Scientist: The target is a ricin B lectin domain-containing protein from Coprinopsis marcescibilis, and the site spans several strands and loops. The binder is a 67-residue minibinder.

Target sequence: MSFPTGHYFIRSVTQSPDNAIGRYVAEDRSLNPKQIVNGVVESEVQEEWIIENAGPSGYALRNAGARVGALEGKLFAFLIDDPRQFWRIVPFGDKSYRILNASDETSGWVFKQGELEQVEVKKLDQSGGEKELWVITSAER

Starting binder, our first baseline: SAIEAVTEIYREFTELFRALLRSPAYSEEEKAGIRYSRRVGLRAISDELFRLHKEEEARRRRGLPPQ

Modelled complex:
Amino acid sequence: MSFPTGHYFIRSVTQSPDNAIGRYVAEDRSLNPKQIVNGVVESEVQEEWIIENAGPSGYALRNAGARVGALEGKLFAFLIDDPRQFWRIVPFGDKSYRILNASDETSGWVFKQGELEQVEVKKLDQSGGEKELWVITSAER
Amino acid sequence: SAIEAVTEIYREFTELFRALLRSPAYSEEEKAGIRYSRRVGLRAISDELFRLHKEEEARRRRGLPPQ
């Protein structure tokens, strides 16, 4: 099943109050790119994502309108530049997904538990640990 | 640039709502309404940034200068 272009929430399957991810908005806007971190309830993390369906290329993922890409094994939002990275969103198990680097599908998003920890992008373990799995739900409305 | 201007509005918007949500003057019910208003506003700003980024991509493909 594909994701139509639209607004979404992305959360780790990890049972944690900080399992939502997004751009930390308290940072100085002059810092580019901005870290994608986990959040806690009422945190300053922007939780809404835009998933842009790019057809055969996969998906462009955006947080606060900014294109999301990996840099040095970490996930960032690029406010000014275009990282030109695409993602595959692949079902894994029941109601969960892997989010893979479209140019290296052995690599994907890994949740890091802890206060405002940055999402990692690294080689995935074939065992399918919870930190490699995501729940993606529509945020339309 | 237009992107920089809207990014500054985003920063100012989040600072305003941080101050509102930290105020002891509001009940939890009132804070829930404030959080809803923040969500609506953040989505609008995010949509505008998305539109501006797409527009800049299109202009660069055509050799036009940034807005």

Colleague: Every structure and binding outcome here comes from prediction, not measurement.

Scientist: Is the binder likely to gain or lose affinity with phenylalanine in place of Leu49?

Colleague: Likely to lose a great deal. Leu49, on helix 2, rests against target Gly65. The candidate has no reliable pose, but the larger ring may not fit so near the target's backbone.

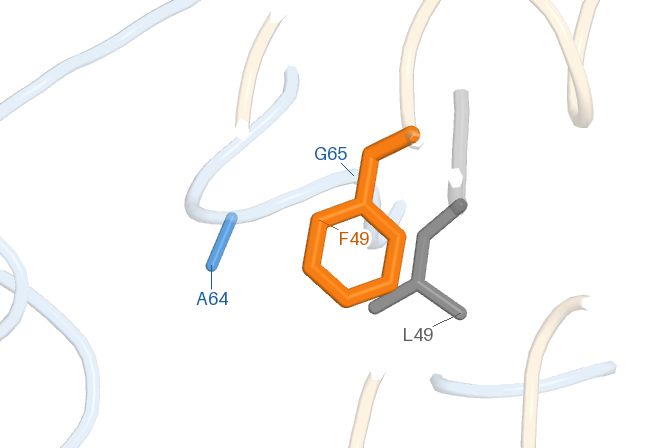
Phenylalanine in place of Leu49 near target Ala64 and Gly65, with the old side chain gray, the new orange and target residues blue. Throughout, dashed lines are the polar contacts of just the one model drawn; a bond that most other predictions lack is treated as absent in the text.

Scientist: Does valine in place of Arg43 make the binder stick better?

Colleague: No, predicted binding is far worse. From helix 2, Arg43 lies against target His7, pairs with target Glu48 and hydrogen-bonds to the backbone of target Ala139. Valine presumably lacks the reach and charge, though its placement is uncertain.

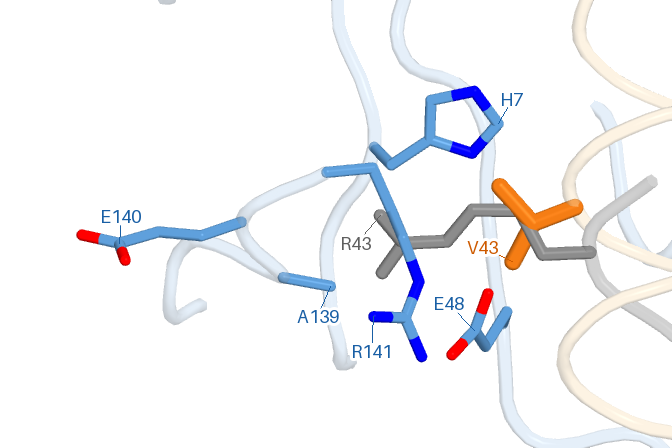
Valine in place of Arg43, with target His7, Glu48 and Ala139.

Scientist: Is glutamate in place of Arg38 tolerated?

Colleague: No, predicted affinity falls sharply. Arg38, on helix 2, only grazes target Ser43, and the candidate has no dependable pose, so contacts explain little. Repulsion from that acidic target loop is possible.

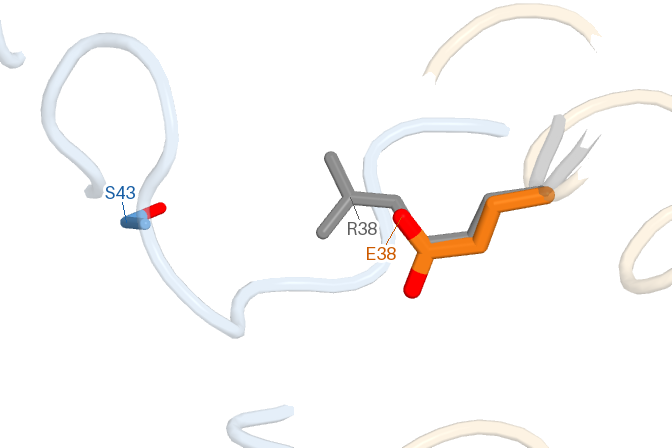
Glutamate in place of Arg38, overlaid on the baseline pose, with target Ser43.

Scientist: What does lysine in place of Thr7 do to binding?

Colleague: It is expected to weaken. Thr7, on helix 1, has no lasting target contact, and the candidate cannot be placed with confidence, so the cause is unclear.

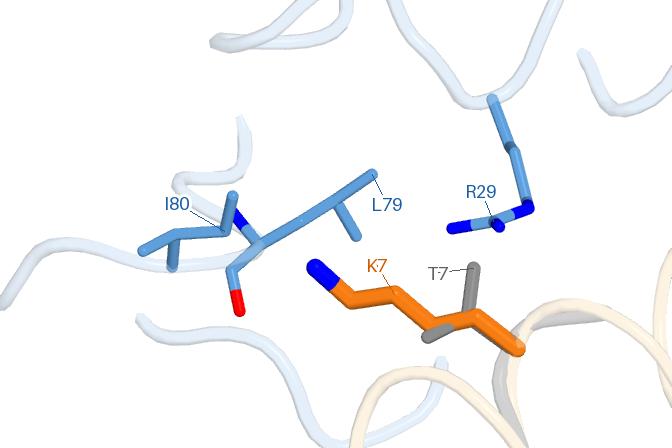
Lysine in place of Thr7, overlaid on the baseline pose, with target Arg29 and Leu79.

Scientist: Would leucine in place of Glu4 raise or lower affinity?

Colleague: It is predicted to raise it greatly. Glu4, on helix 1, has no steady partner, whereas leucine meets target Leu79, plausibly burying nonpolar surface. Other contacts rearrange: binder Arg11 reaches target Val25, while binder Leu42 leaves target Gln46. This candidate becomes the baseline.

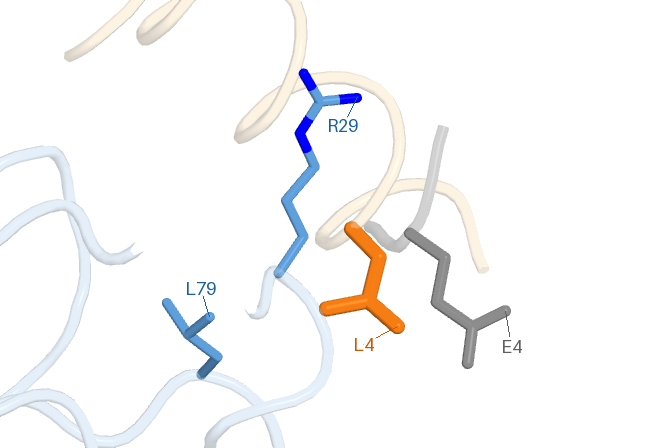
Leucine in place of Glu4, with target Arg29 and Leu79.

Scientist: Does arginine in place of Glu8 improve binding?

Colleague: No, modelled binding worsens. Glu8, on helix 1, forms a salt bridge with target Arg29. Arginine holds no contact, probably because like charges repel, and binder Arg11 and Arg35 lose contacts too.

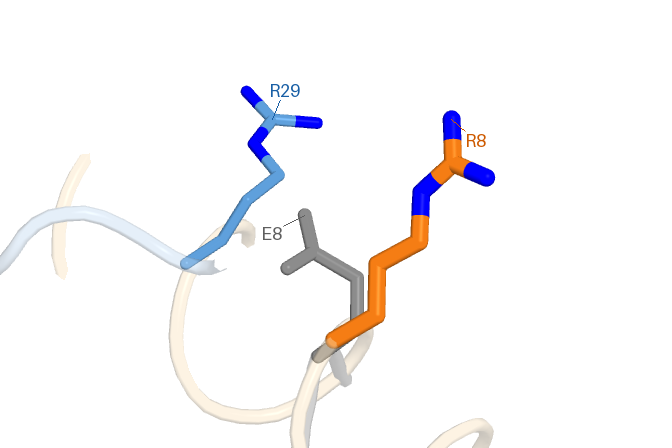
Arginine in place of Glu8, with target Arg29.

Scientist: Can the binder take glutamate in place of Tyr36 without losing affinity?

Colleague: Yes, predicted affinity is about unchanged. On helix 2, a hydrogen bond to target Arg141 becomes a salt bridge, while binder Arg35 loses its bridge to target Glu44. These may cancel out. The baseline keeps tyrosine.

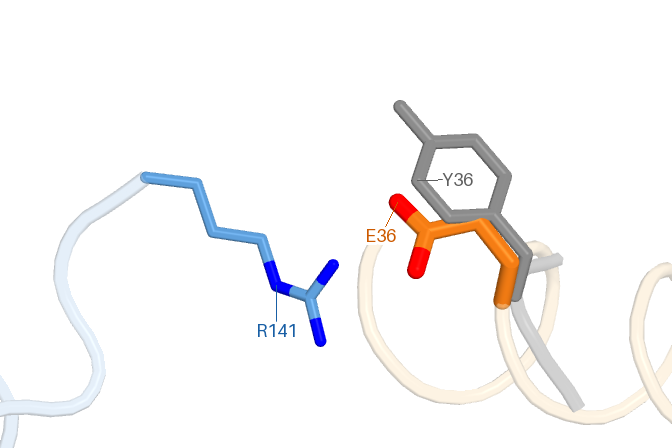
Glutamate in place of Tyr36, with target Arg141.

Scientist: What follows from aspartate in place of Arg61?

Colleague: Predicted binding strengthens. Arg61, on helix 2, has no stable contact, but aspartate forms a salt bridge with target Arg84, suggesting that opposite charges help here. Binder Arg60 also gains a hydrogen bond to the backbone of target Asp82. The mutation joins Leu4 in the baseline.

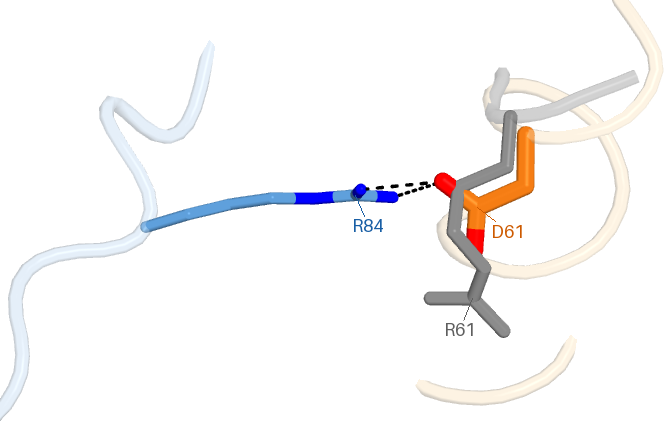
Aspartate in place of Arg61, with target Arg84.

Scientist: Is affinity likely to rise or fall with histidine in place of Arg43?

Colleague: Likely to fall. Histidine still touches target His7 and hydrogen-bonds to target Glu48, but the salt bridges to target Glu48 and Glu140 disappear, as does the backbone bond to target Ala139. A shorter, mostly neutral side chain seems an incomplete substitute.

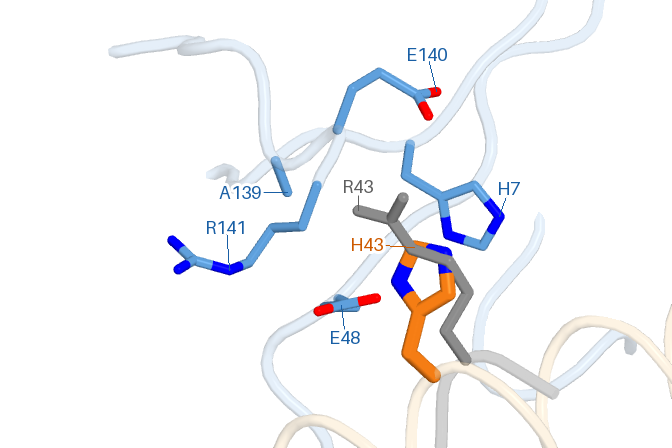
Histidine in place of Arg43, with target His7, Glu48, Ala139 and Glu140.

Scientist: Does the binder hold on better with leucine in place of Asp47?

Colleague: No, computed binding is worse. Asp47, on helix 2, hydrogen-bonds to target His7, which leucine merely brushes. That polar link may matter, although binder Leu4 and Thr7 also lose touch with target Leu79.

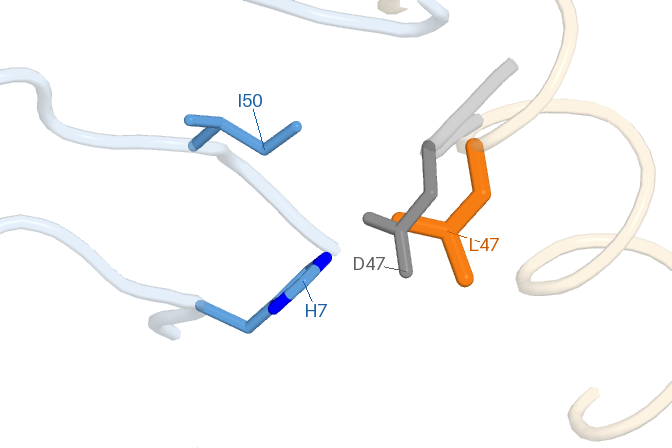
Leucine in place of Asp47, with target His7 and Ile50.

Scientist: Is affinity preserved with tyrosine in place of Arg43?

Colleague: No, it is predicted to drop. The ring lies against target Glu48 and Arg141 without arginine's salt bridges or backbone bond, and the binder shifts. Bulk apparently cannot replace those interactions.

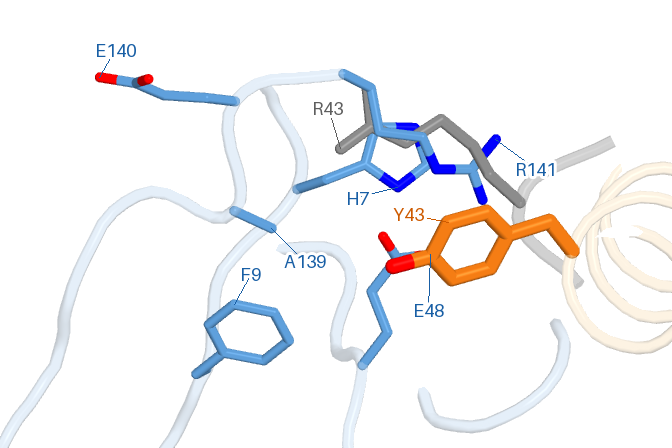
Tyrosine in place of Arg43, with target His7, Glu48 and Arg141.

Scientist: How does glutamate in place of Phe50 affect binding?

Colleague: It becomes much weaker in the prediction. Phe50, on helix 2, covers the target's Ile50, Glu52 and Arg62. The candidate sits differently, its glutamate pairing with target Arg23 instead. A carboxylate probably suits that strand surface poorly compared with a broad nonpolar ring.

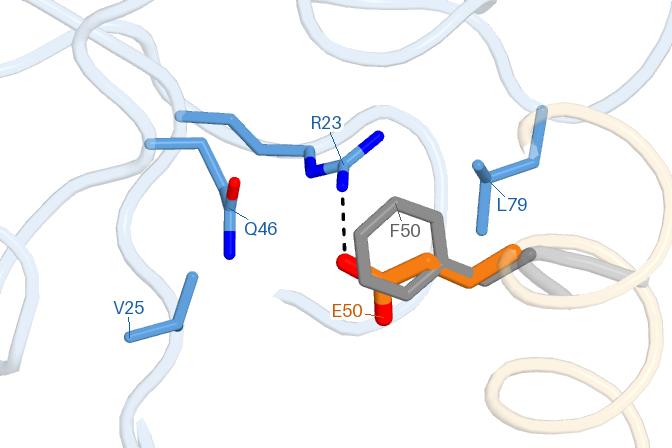
Glutamate in place of Phe50, with the old binder overlaid on the new pose near target Arg23 and Val25.

Scientist: Should I expect a gain or a loss from tyrosine in place of Arg38?

Colleague: Likely neither; predicted affinity roughly holds. In this baseline Arg38 leans on target Val45, and so does tyrosine. Positive charge seems dispensable, so glutamate's earlier loss may reflect its negative charge. Arginine stays.

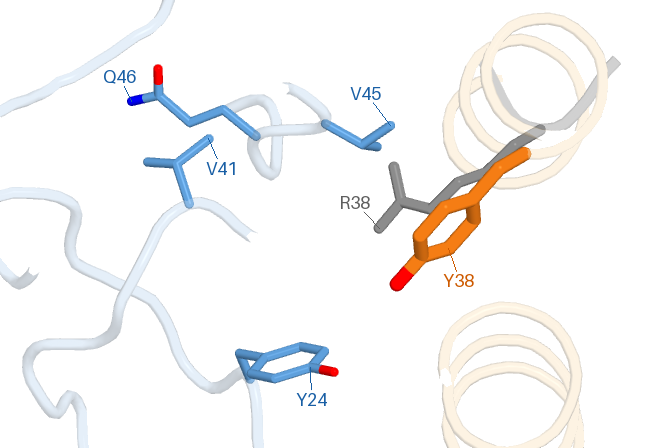
Tyrosine in place of Arg38, with target Val41 and Val45.

Scientist: Does valine in place of Thr14 tighten binding?

Colleague: No, it is expected to loosen it. Both side chains touch target Val25 from helix 1, so that contact doesn't explain the result. Binder Thr7, Glu15 and Arg38 lose packing, perhaps through a subtle repositioning.

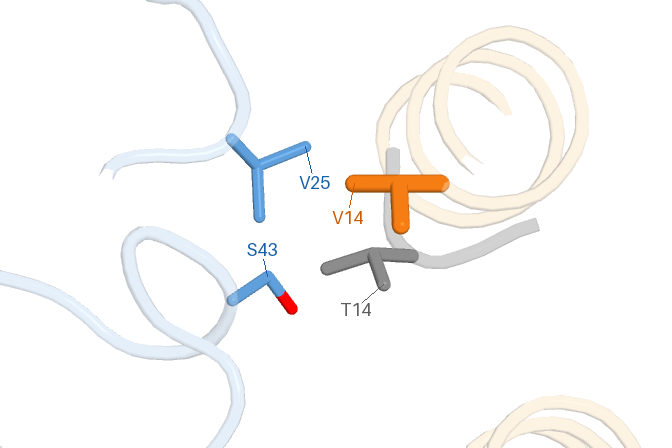
Valine in place of Thr14, with target Val25 and Ser43.

Scientist: Is lysine in place of Phe50 tolerated?

Colleague: No, modelled affinity drops steeply. Lysine retains the contacts with target Ile50, Glu52 and Arg62, even adding a salt bridge to that glutamate. With both charged replacements faring badly, the ring's flat nonpolar face is probably what counts.

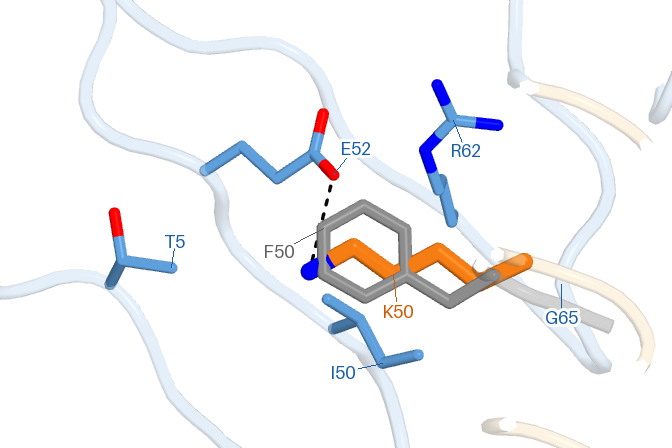
Lysine in place of Phe50, with target Ile50, Glu52 and Arg62.

Scientist: What is the consequence of glutamate in place of Arg11?

Colleague: Binding is predicted to strengthen. Arg11, on helix 1, touches target Val25 but sits near the like-charged target Arg29. Glutamate keeps the valine contact and forms salt bridges with the target's Arg23 and Lys34. The better charge match seemingly outweighs binder Glu8 losing its bridge to target Arg29. This mutation is kept.

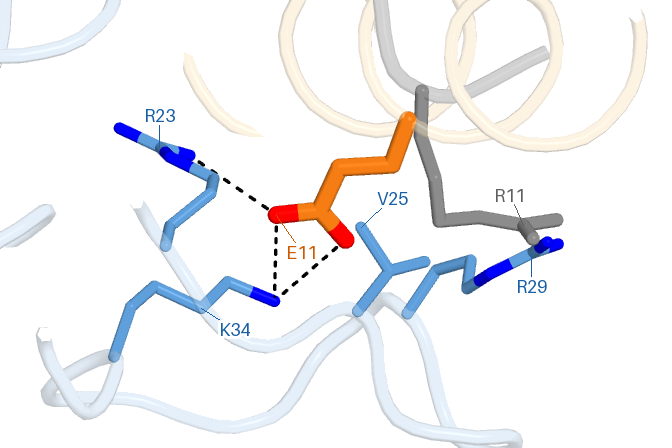
Glutamate in place of Arg11, with target Arg23, Val25, Arg29 and Lys34.

Scientist: Which candidate ranks highest overall?

Colleague: The one combining Leu4, Glu11 and Asp61. It is predicted to bind far better than the start, with a confidently modelled interface.

Its sequence: SAILAVTEIYEEFTELFRALLRSPAYSEEEKAGIRYSRRVGLRAISDELFRLHKEEEARRDRGLPPQ

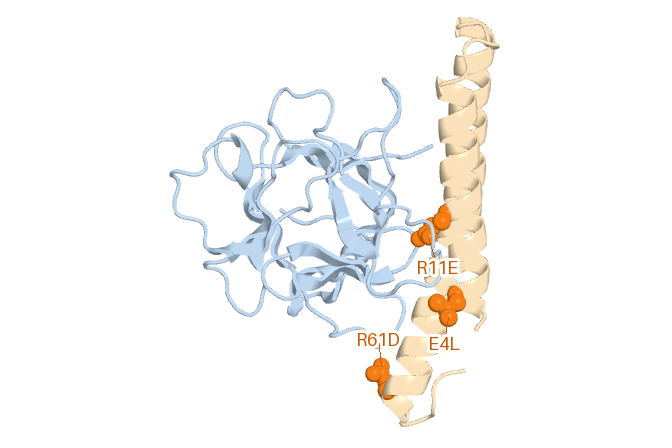
The final complex, with the target pale blue, the binder pale orange and side chains that differ from the start as orange spheres.

Scientist: What does this target want from a binder?

Colleague: On helix 2, the predictions favor Phe50's ring over the target's strands, Arg43's long, positive side chain beside target Glu48, and Asp47's hydrogen bond to target His7. On helix 1, they favor nonpolar Leu4 against target Leu79, and threonine over valine at position 14. They also favor acidic side chains at binder positions 8, 11 and 61, facing the target's Arg29, its Arg23 and Lys34, and its Arg84, respectively.

They argue against charge at binder position 50, phenylalanine at 49, glutamate at 38 and lysine at 7. A new salt bridge alone does not ensure better predicted binding, so weigh it against what the old side chain provides.